The binder covered a largely nonpolar patch on the UPF0102 protein KDI43_07325 from a Gammaproteobacteria bacterium, where one face of a helix met a strand and the adjoining loops, with polar and charged side chains around the rim. The design was a 65-residue helical minibinder. All structures and changes in binding described here were computed by a predictive model, and none was measured at the bench.

Target sequence: MIYPREKGDEAEEQALKHLLAQGMRVVERNFYSHRGEIDLVMLDADSLVFVEVRSRNNGSFGSAAESVTWKKQLRVVQAAKHFLQVRTQWANYPCRFDVIAITGKQGEKVDWIKDAFQPIH

Starting binder sequence: SIAEELERMYKIAEAYGAEEAAKRVKELMEELEEKGEKDPELKEKVRRFRFPAKVMAEILEERAQ

Here is the predicted structure of the unmutated complex.
Amino acid sequence: MIYPREKGDEAEEQALKHLLAQGMRVVERNFYSHRGEIDLVMLDADSLVFVEVRSRNNGSFGSAAESVTWKKQLRVVQAAKHFLQVRTQWANYPCRFDVIAITGKQGEKVDWIKDAFQPIH
Amino acid sequence: SIAEELERMYKIAEAYGAEEAAKRVKELMEELEEKGEKDPELKEKVRRFRFPAKVMAEILEERAQ
Repeated sequence: MIYPREKGDEAEEQALKHLLAQGMRVVERNFYSHRGEIDLVMLDADSLVFVEVRSRNNGSFGSAAESVTWKKQLRVVQAAKHFLQVRTQWANYPCRFDVIAITGKQGEKVDWIKDAFQPIH
Repeated sequence: SIAEELERMYKIAEAYGAEEAAKRVKELMEELEEKGEKDPELKEKVRRFRFPAKVMAEILEERAQ
């Protein structure tokens, strides 16, 4: 039996395809912790990239997905910290946090914001 | 200064046992001598090491408790 995918799952697949086309590699998908979650962990050359994927159907003006809330940023950063603590082989890598906003029914609009936020106190 | 920050990152990476990170930090020290501390590309590379260095330092502190 095949469970239907949520719309957010489709946006994640579109984001992944976009990043793979840019030459990035998958490290891990859907990393969960008590402190938060990371949609995609990617490797861009020698940089580890924590990716937050945002989804909109249409009609969203001034999309908040391009400006991830401070509260959500904290959860992503805490999950990334846990990721490095349990996947210690990746602690050797420089890191950044990206946001990808997918807009439209078929993910036809992709907005990739590199270094969207910084994990500093 | 960037030089002091890189020295600190190097010591953290060594204490943690992160040989690849220590090597990359040494490469950044060489780049600092060549390009100077105001080079925007160098600043960006150093910035991207701050988070993992902080995580390594926190792990070392927890182990010491």

At the outset, the binder's third helix supplied most of the interface. Its F51 sat among target V77, A80, K81, L84, C95, F97 and P119, and its R48 shared a backbone hydrogen bond with target C95. Binder R47 and R48 formed salt bridges with target D115, as did binder E58 with target K81. From the second helix, E20 and A21 rested against target N92. Each round was judged against the parent sequence, the best design up to that point.

Round 1 substituted F to L at position 49, and there was reason to expect stronger binding as a result. This third-helix residue lay against target P94 both as phenylalanine and as leucine, but binder R24 now reached P94 too. The smaller side chain may have kept the nonpolar contact while letting the second helix approach the proline. The variant became the parent sequence.

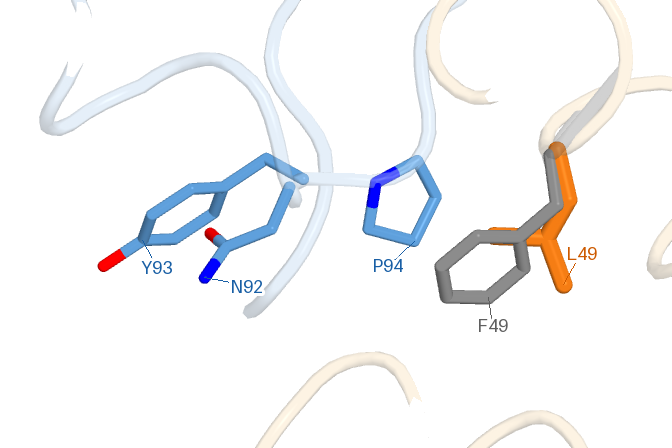
F to L at binder position 49 beside target N92, Y93 and P94, with the old side chain in gray, the new one in orange and target residues in blue. Each close-up shows one of several predicted models, with close polar atoms joined by dashes; only those that persist from model to model count as bonds in the text.

Round 2 combined A to S at position 21, F to M at position 51 and E to K at position 58, and the variant behaved in the prediction as a severely compromised binder. No reliable complex emerged, and the parent sequence was kept. Serine added polarity where alanine had touched target N92, methionine replaced the ring in the hydrophobic pocket, and lysine put a positive charge where glutamate had paired with target K81. Any of these could have been responsible.

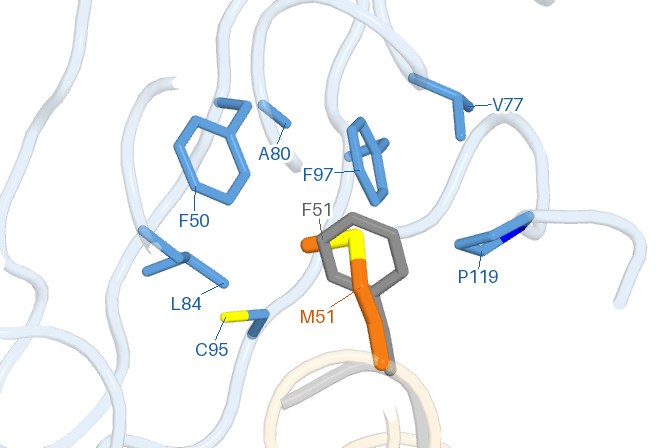
F to M at binder position 51, with the variant laid onto the parent's pose, among target F50, V77, A80, L84, C95, F97 and P119.

In round 3, P to L at position 52 probably impaired recognition of the target greatly, per the model. The proline, next to F51 in the third helix, had fitted against target C95, whereas the leucine variant could not be placed with confidence. Leucine is also nonpolar, so its greater reach or the loss of proline's backbone constraint was the likelier cause. It was not retained.

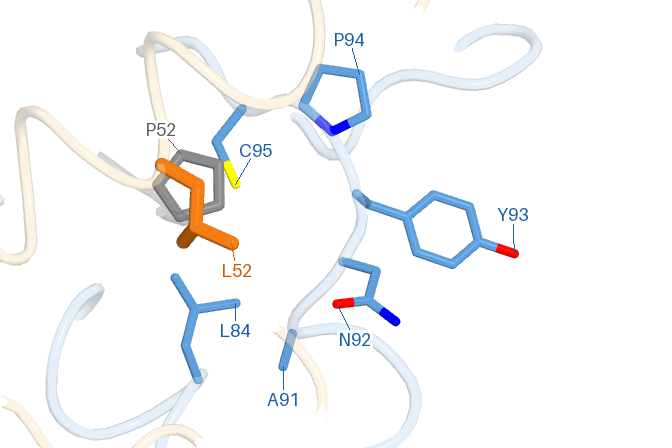
P to L at binder position 52, near target L84, C95 and the A91 to P94 segment.

Round 4 paired V to T at position 25 with P to S at position 52, and predicted binding deteriorated relative to the parent sequence. Position 25, in the second helix, had no persistent target contact with either residue. S52 exchanged the packing against target C95 for a hydrogen bond to the backbone of target Y93, while binder K54 lost its bond to the backbone of target H121. The new polar contact apparently did not compensate, although the two substitutions could not be separated here. Both were discarded.

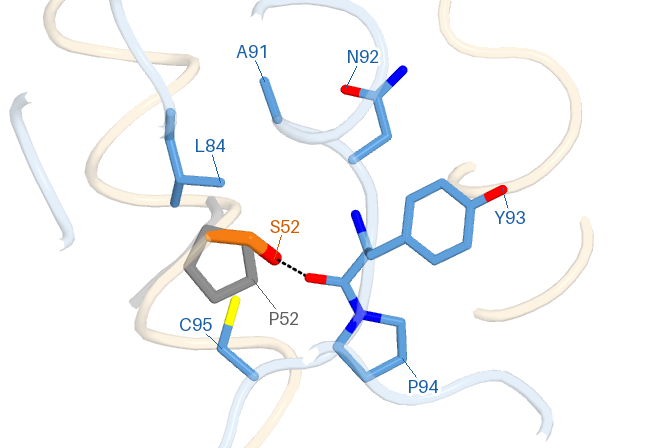
P to S at binder position 52, near target L84, A91, N92, Y93, P94 and C95.

In the round 5 variant, P to F at position 52, modelled recognition was far poorer than in the parent sequence. As with leucine, a complex in which proline met target C95 gave way to no credible arrangement. This suggested little room for a large side chain beside F51, and the proline stayed.

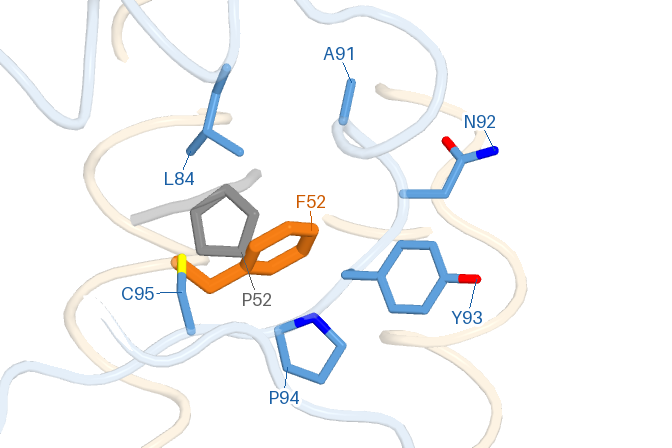
P to F at binder position 52, facing target L84 and residues A91 to C95.

Round 6 introduced L to Y at position 42, with the prediction that the target would be held more tightly were it adopted. Neither side chain at this third-helix position touched the target consistently. Elsewhere, binder E20 gained a backbone hydrogen bond to target N92, and binder R47 lost its salt bridge with target D115. These contacts did not explain the gain, which may have arisen indirectly through the packing of the binder's helices. Y42 was carried forward.

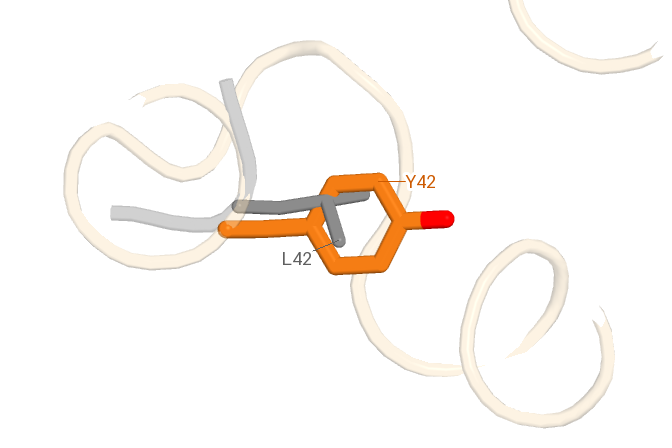
L to Y at binder position 42, with no target residue close enough to be drawn.

Round 7 made P to S at position 52 alone, and there was reason to expect much weaker binding. Serine again bonded to the backbone of target Y93 and gave up the contact with target C95. Since even this small residue fared badly, bulk could not account for every result at the position. Proline's compact nonpolar ring, its rigid backbone, or both seemed to matter. The parent sequence stood.

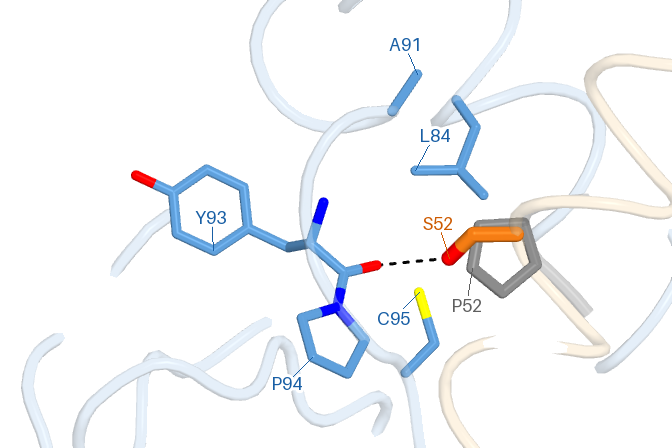
P to S at binder position 52, beside target L84, A91, Y93, P94 and C95.

The round 8 variant, carrying A to L at position 18, A to L at position 21 and R to T at position 24, behaved computationally as a badly compromised binder. In the parent sequence, the loop residue A18 grazed target N92, A21 packed and hydrogen-bonded against it, and R24 bonded to its backbone while lying on target P94. The variant had no dependable docked structure. The leucines may have crowded N92, and threonine was probably too short to replace arginine, but their effects were not resolved. None was kept.

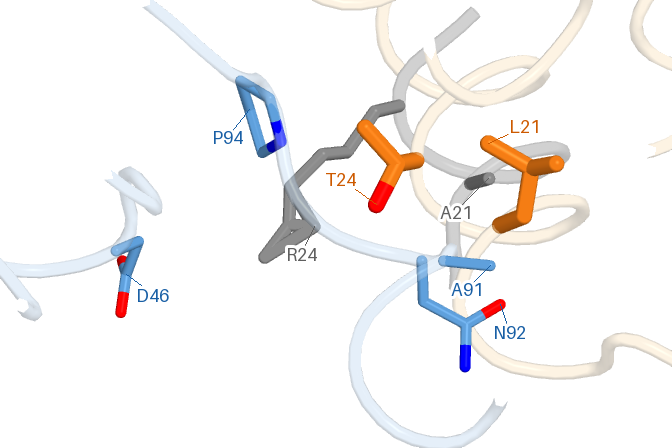
A to L at binder position 21 and R to T at position 24, near target D46, A91, N92 and P94.

In round 9, E to I at position 20 together with R to H at position 48 probably enhanced recognition, according to the model. I20 kept the glutamate's contacts with target N92 and extended to target Y93. H48 preserved the backbone bond with target C95, replaced the salt bridge to target D115 with a hydrogen bond, and no longer set a full positive charge beside target R96. Relief of that repulsion was a plausible contribution, though neither substitution was tested alone. Binder Y16 also gained contacts with target T88 and A91, while R24, V55 and I59 each lost some contact. Both substitutions entered the parent sequence.

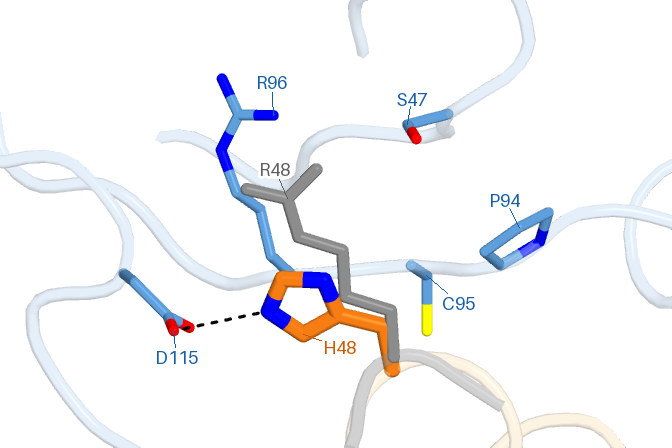
R to H at binder position 48, among target S47, P94, C95, R96 and D115.

Round 10 brought together A to E at position 15, A to D at position 18 and P to S at position 52, and computed binding deteriorated sharply. Position 15, in the first helix, stayed clear of the target, and D18 did not maintain the alanine's contact with target N92. S52 once more bonded to the backbone of target Y93, abandoning target A91 and C95, and binder Y16 and E19 lost their holds on the target. Given round 7, the serine was the leading suspect. The variant was set aside.

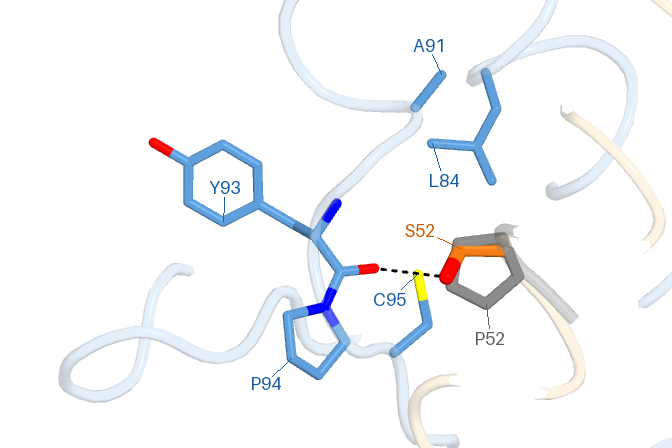
P to S at binder position 52, shown with target L84, A91, Y93, P94 and C95.

In the round 11 variant, with A to D at position 18, A to I at position 53 and K to D at position 54, predicted recognition was improved over the parent sequence. With P52 present, D18 both packed against target N92 and hydrogen-bonded to it, as suits a carboxylate beside an amide. In the third helix, I53 made no lasting target contact, and D54 lost the lysine's marginal touch on target H121. Binder R50 now bonded to H121, R24 regained the backbone of N92, and H48 reached target P94, although the Y16 and E19 contacts disappeared. No single substitution could be credited, and all three were carried forward.

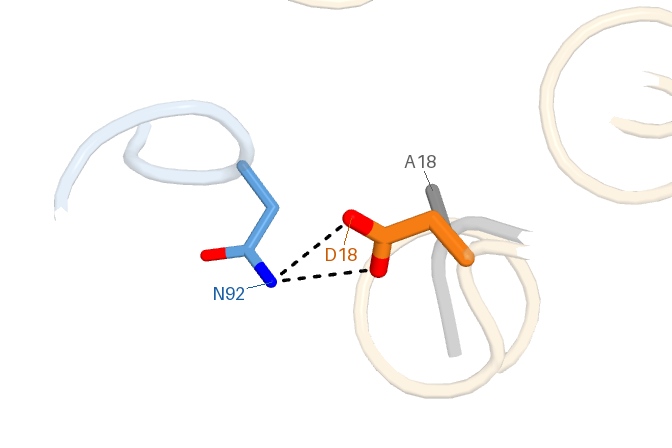
A to D at binder position 18 beside target N92, with the old binder laid onto the new pose.

Round 12 substituted F to Y at position 51, and the model indicated that the target would be held far more weakly if this were adopted. Phenylalanine had filled the pocket between the target's helix and strand, but tyrosine yielded no trustworthy complex. Its hydroxyl presumably found neither space nor a bonding partner in those nonpolar surroundings. F51 was retained.

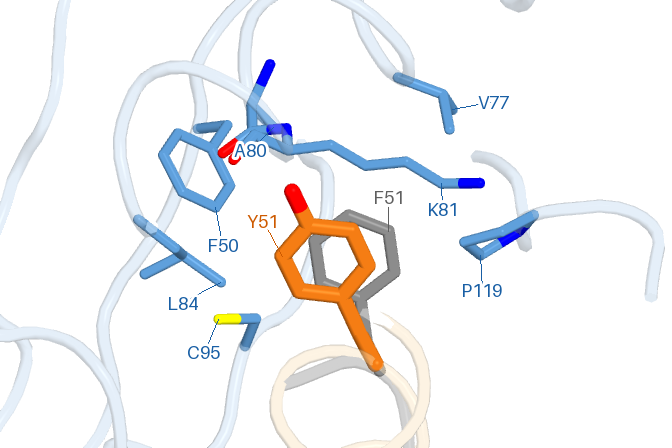
F to Y at binder position 51, with the variant laid onto the parent's pose, among target F50, V77, A80, K81, L84, C95 and P119.

For round 13, E to A at position 44, there was reason to expect binding neither stronger nor weaker. The third-helix glutamate had lain near the like-charged target D115, which alanine only brushed. The repulsion was perhaps minor at this edge of the interface, where water could screen it. The parent sequence was unchanged.

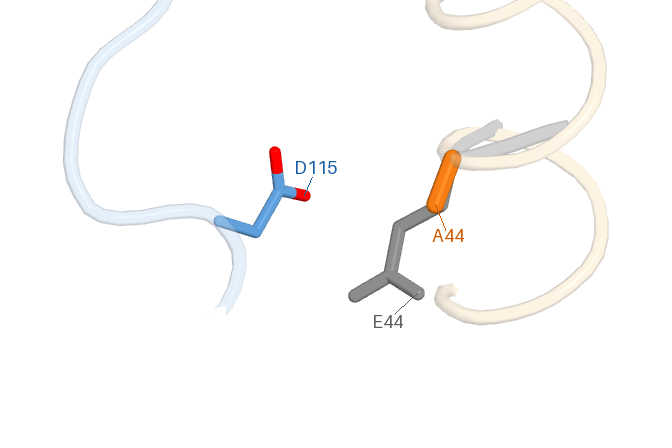
E to A at binder position 44, near target D115.

The round 14 variant, R to Y at position 50, was modelled as a heavily compromised binder. Arginine had packed against target H121 and hydrogen-bonded to it, whereas tyrosine made no stable target contact. Binder D18 and I20 also came away from target N92, while K45 and L49 settled on target P94. The long, flexible donor may therefore have helped to orient the whole binder, and it was kept.

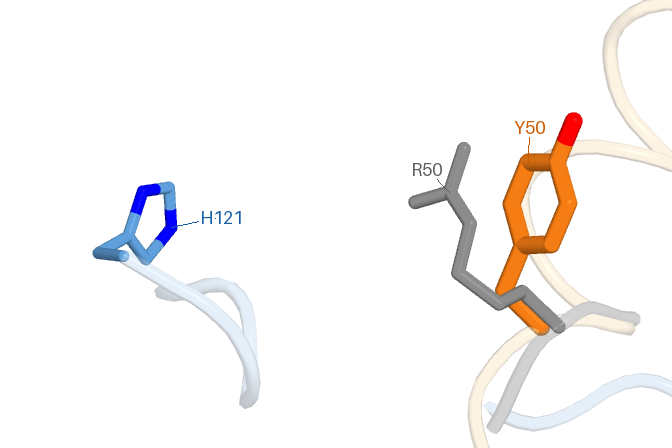
R to Y at binder position 50, near target H121.

Per the model, I to R at position 20 in round 15 probably left recognition intact. Arginine lay against target N92 just as isoleucine had, suggesting that the hydrocarbon part of either side chain sufficed. Binder R24 gained a salt bridge with target D46 and joined L49 on target P94, while P52 lost contact with N92. With no net advantage, I20 remained.

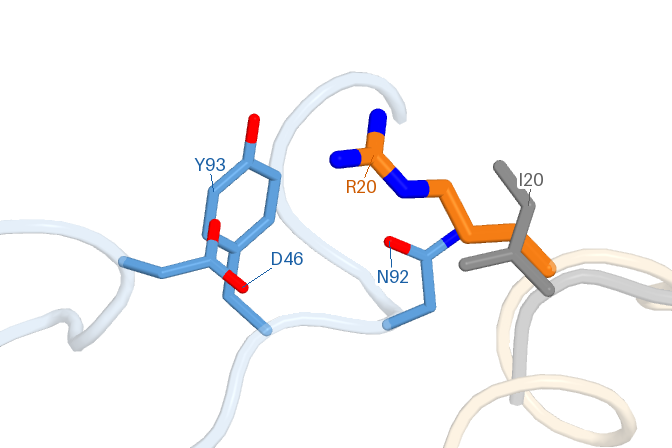
I to R at binder position 20, near target D46, N92 and Y93.

Round 16 tested R to Y at position 24, and predicted binding deteriorated steeply. The second-helix arginine had donated a hydrogen bond to the backbone of target N92, and without it the model found no convincing placement. A rigid aromatic ring probably could not reproduce that reach and geometry. The substitution was rejected.

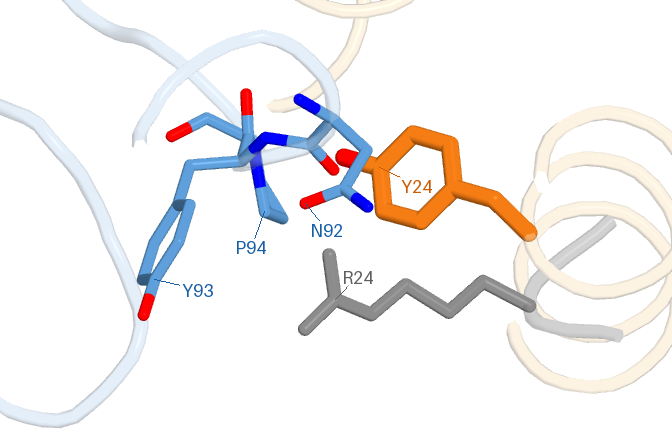
R to Y at binder position 24, with the variant laid onto the parent's pose, beside target N92, Y93 and P94.

The best design overall was that of round 11, which was predicted to bind far better than the starting design and had a confidently modelled interface. It carried A to D at position 18, E to I at 20, L to Y at 42, R to H at 48, F to L at 49, A to I at 53 and K to D at 54.

Final binder sequence: SIAEELERMYKIAEAYGDEIAAKRVKELMEELEEKGEKDPEYKEKVRHLRFPIDVMAEILEERAQ

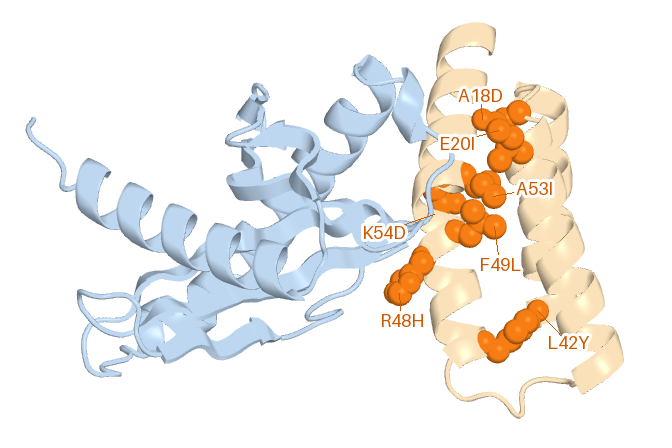
The final complex, with the target in pale blue, the binder in pale orange and side chains that differ from the start as orange spheres.

Taken together, the predictions favored a nonpolar center of closely defined shape. Binder position 51 called for phenylalanine in the pocket around target L84, C95 and F97, and position 52 for proline. Around them, the predictions favored arginine at position 24 to reach the backbone of target N92, arginine at position 50 to meet target H121, and leucine over phenylalanine at position 49. Aspartate at position 18 beside N92 and histidine at position 48 between target R96 and D115 belonged to improved combinations, without being individually established. Binder R47 and E58 complemented the charges of target D115 and K81, and V55 and I59 covered the target's helix. Positions 20 and 44 tolerated the alternatives tried on their own, and tyrosine was preferred at position 42 despite lying off the interface. The changes most clearly disfavored were a hydroxyl on the ring at position 51, leucine, phenylalanine or serine at position 52, and tyrosine in place of arginine at position 24 or 50.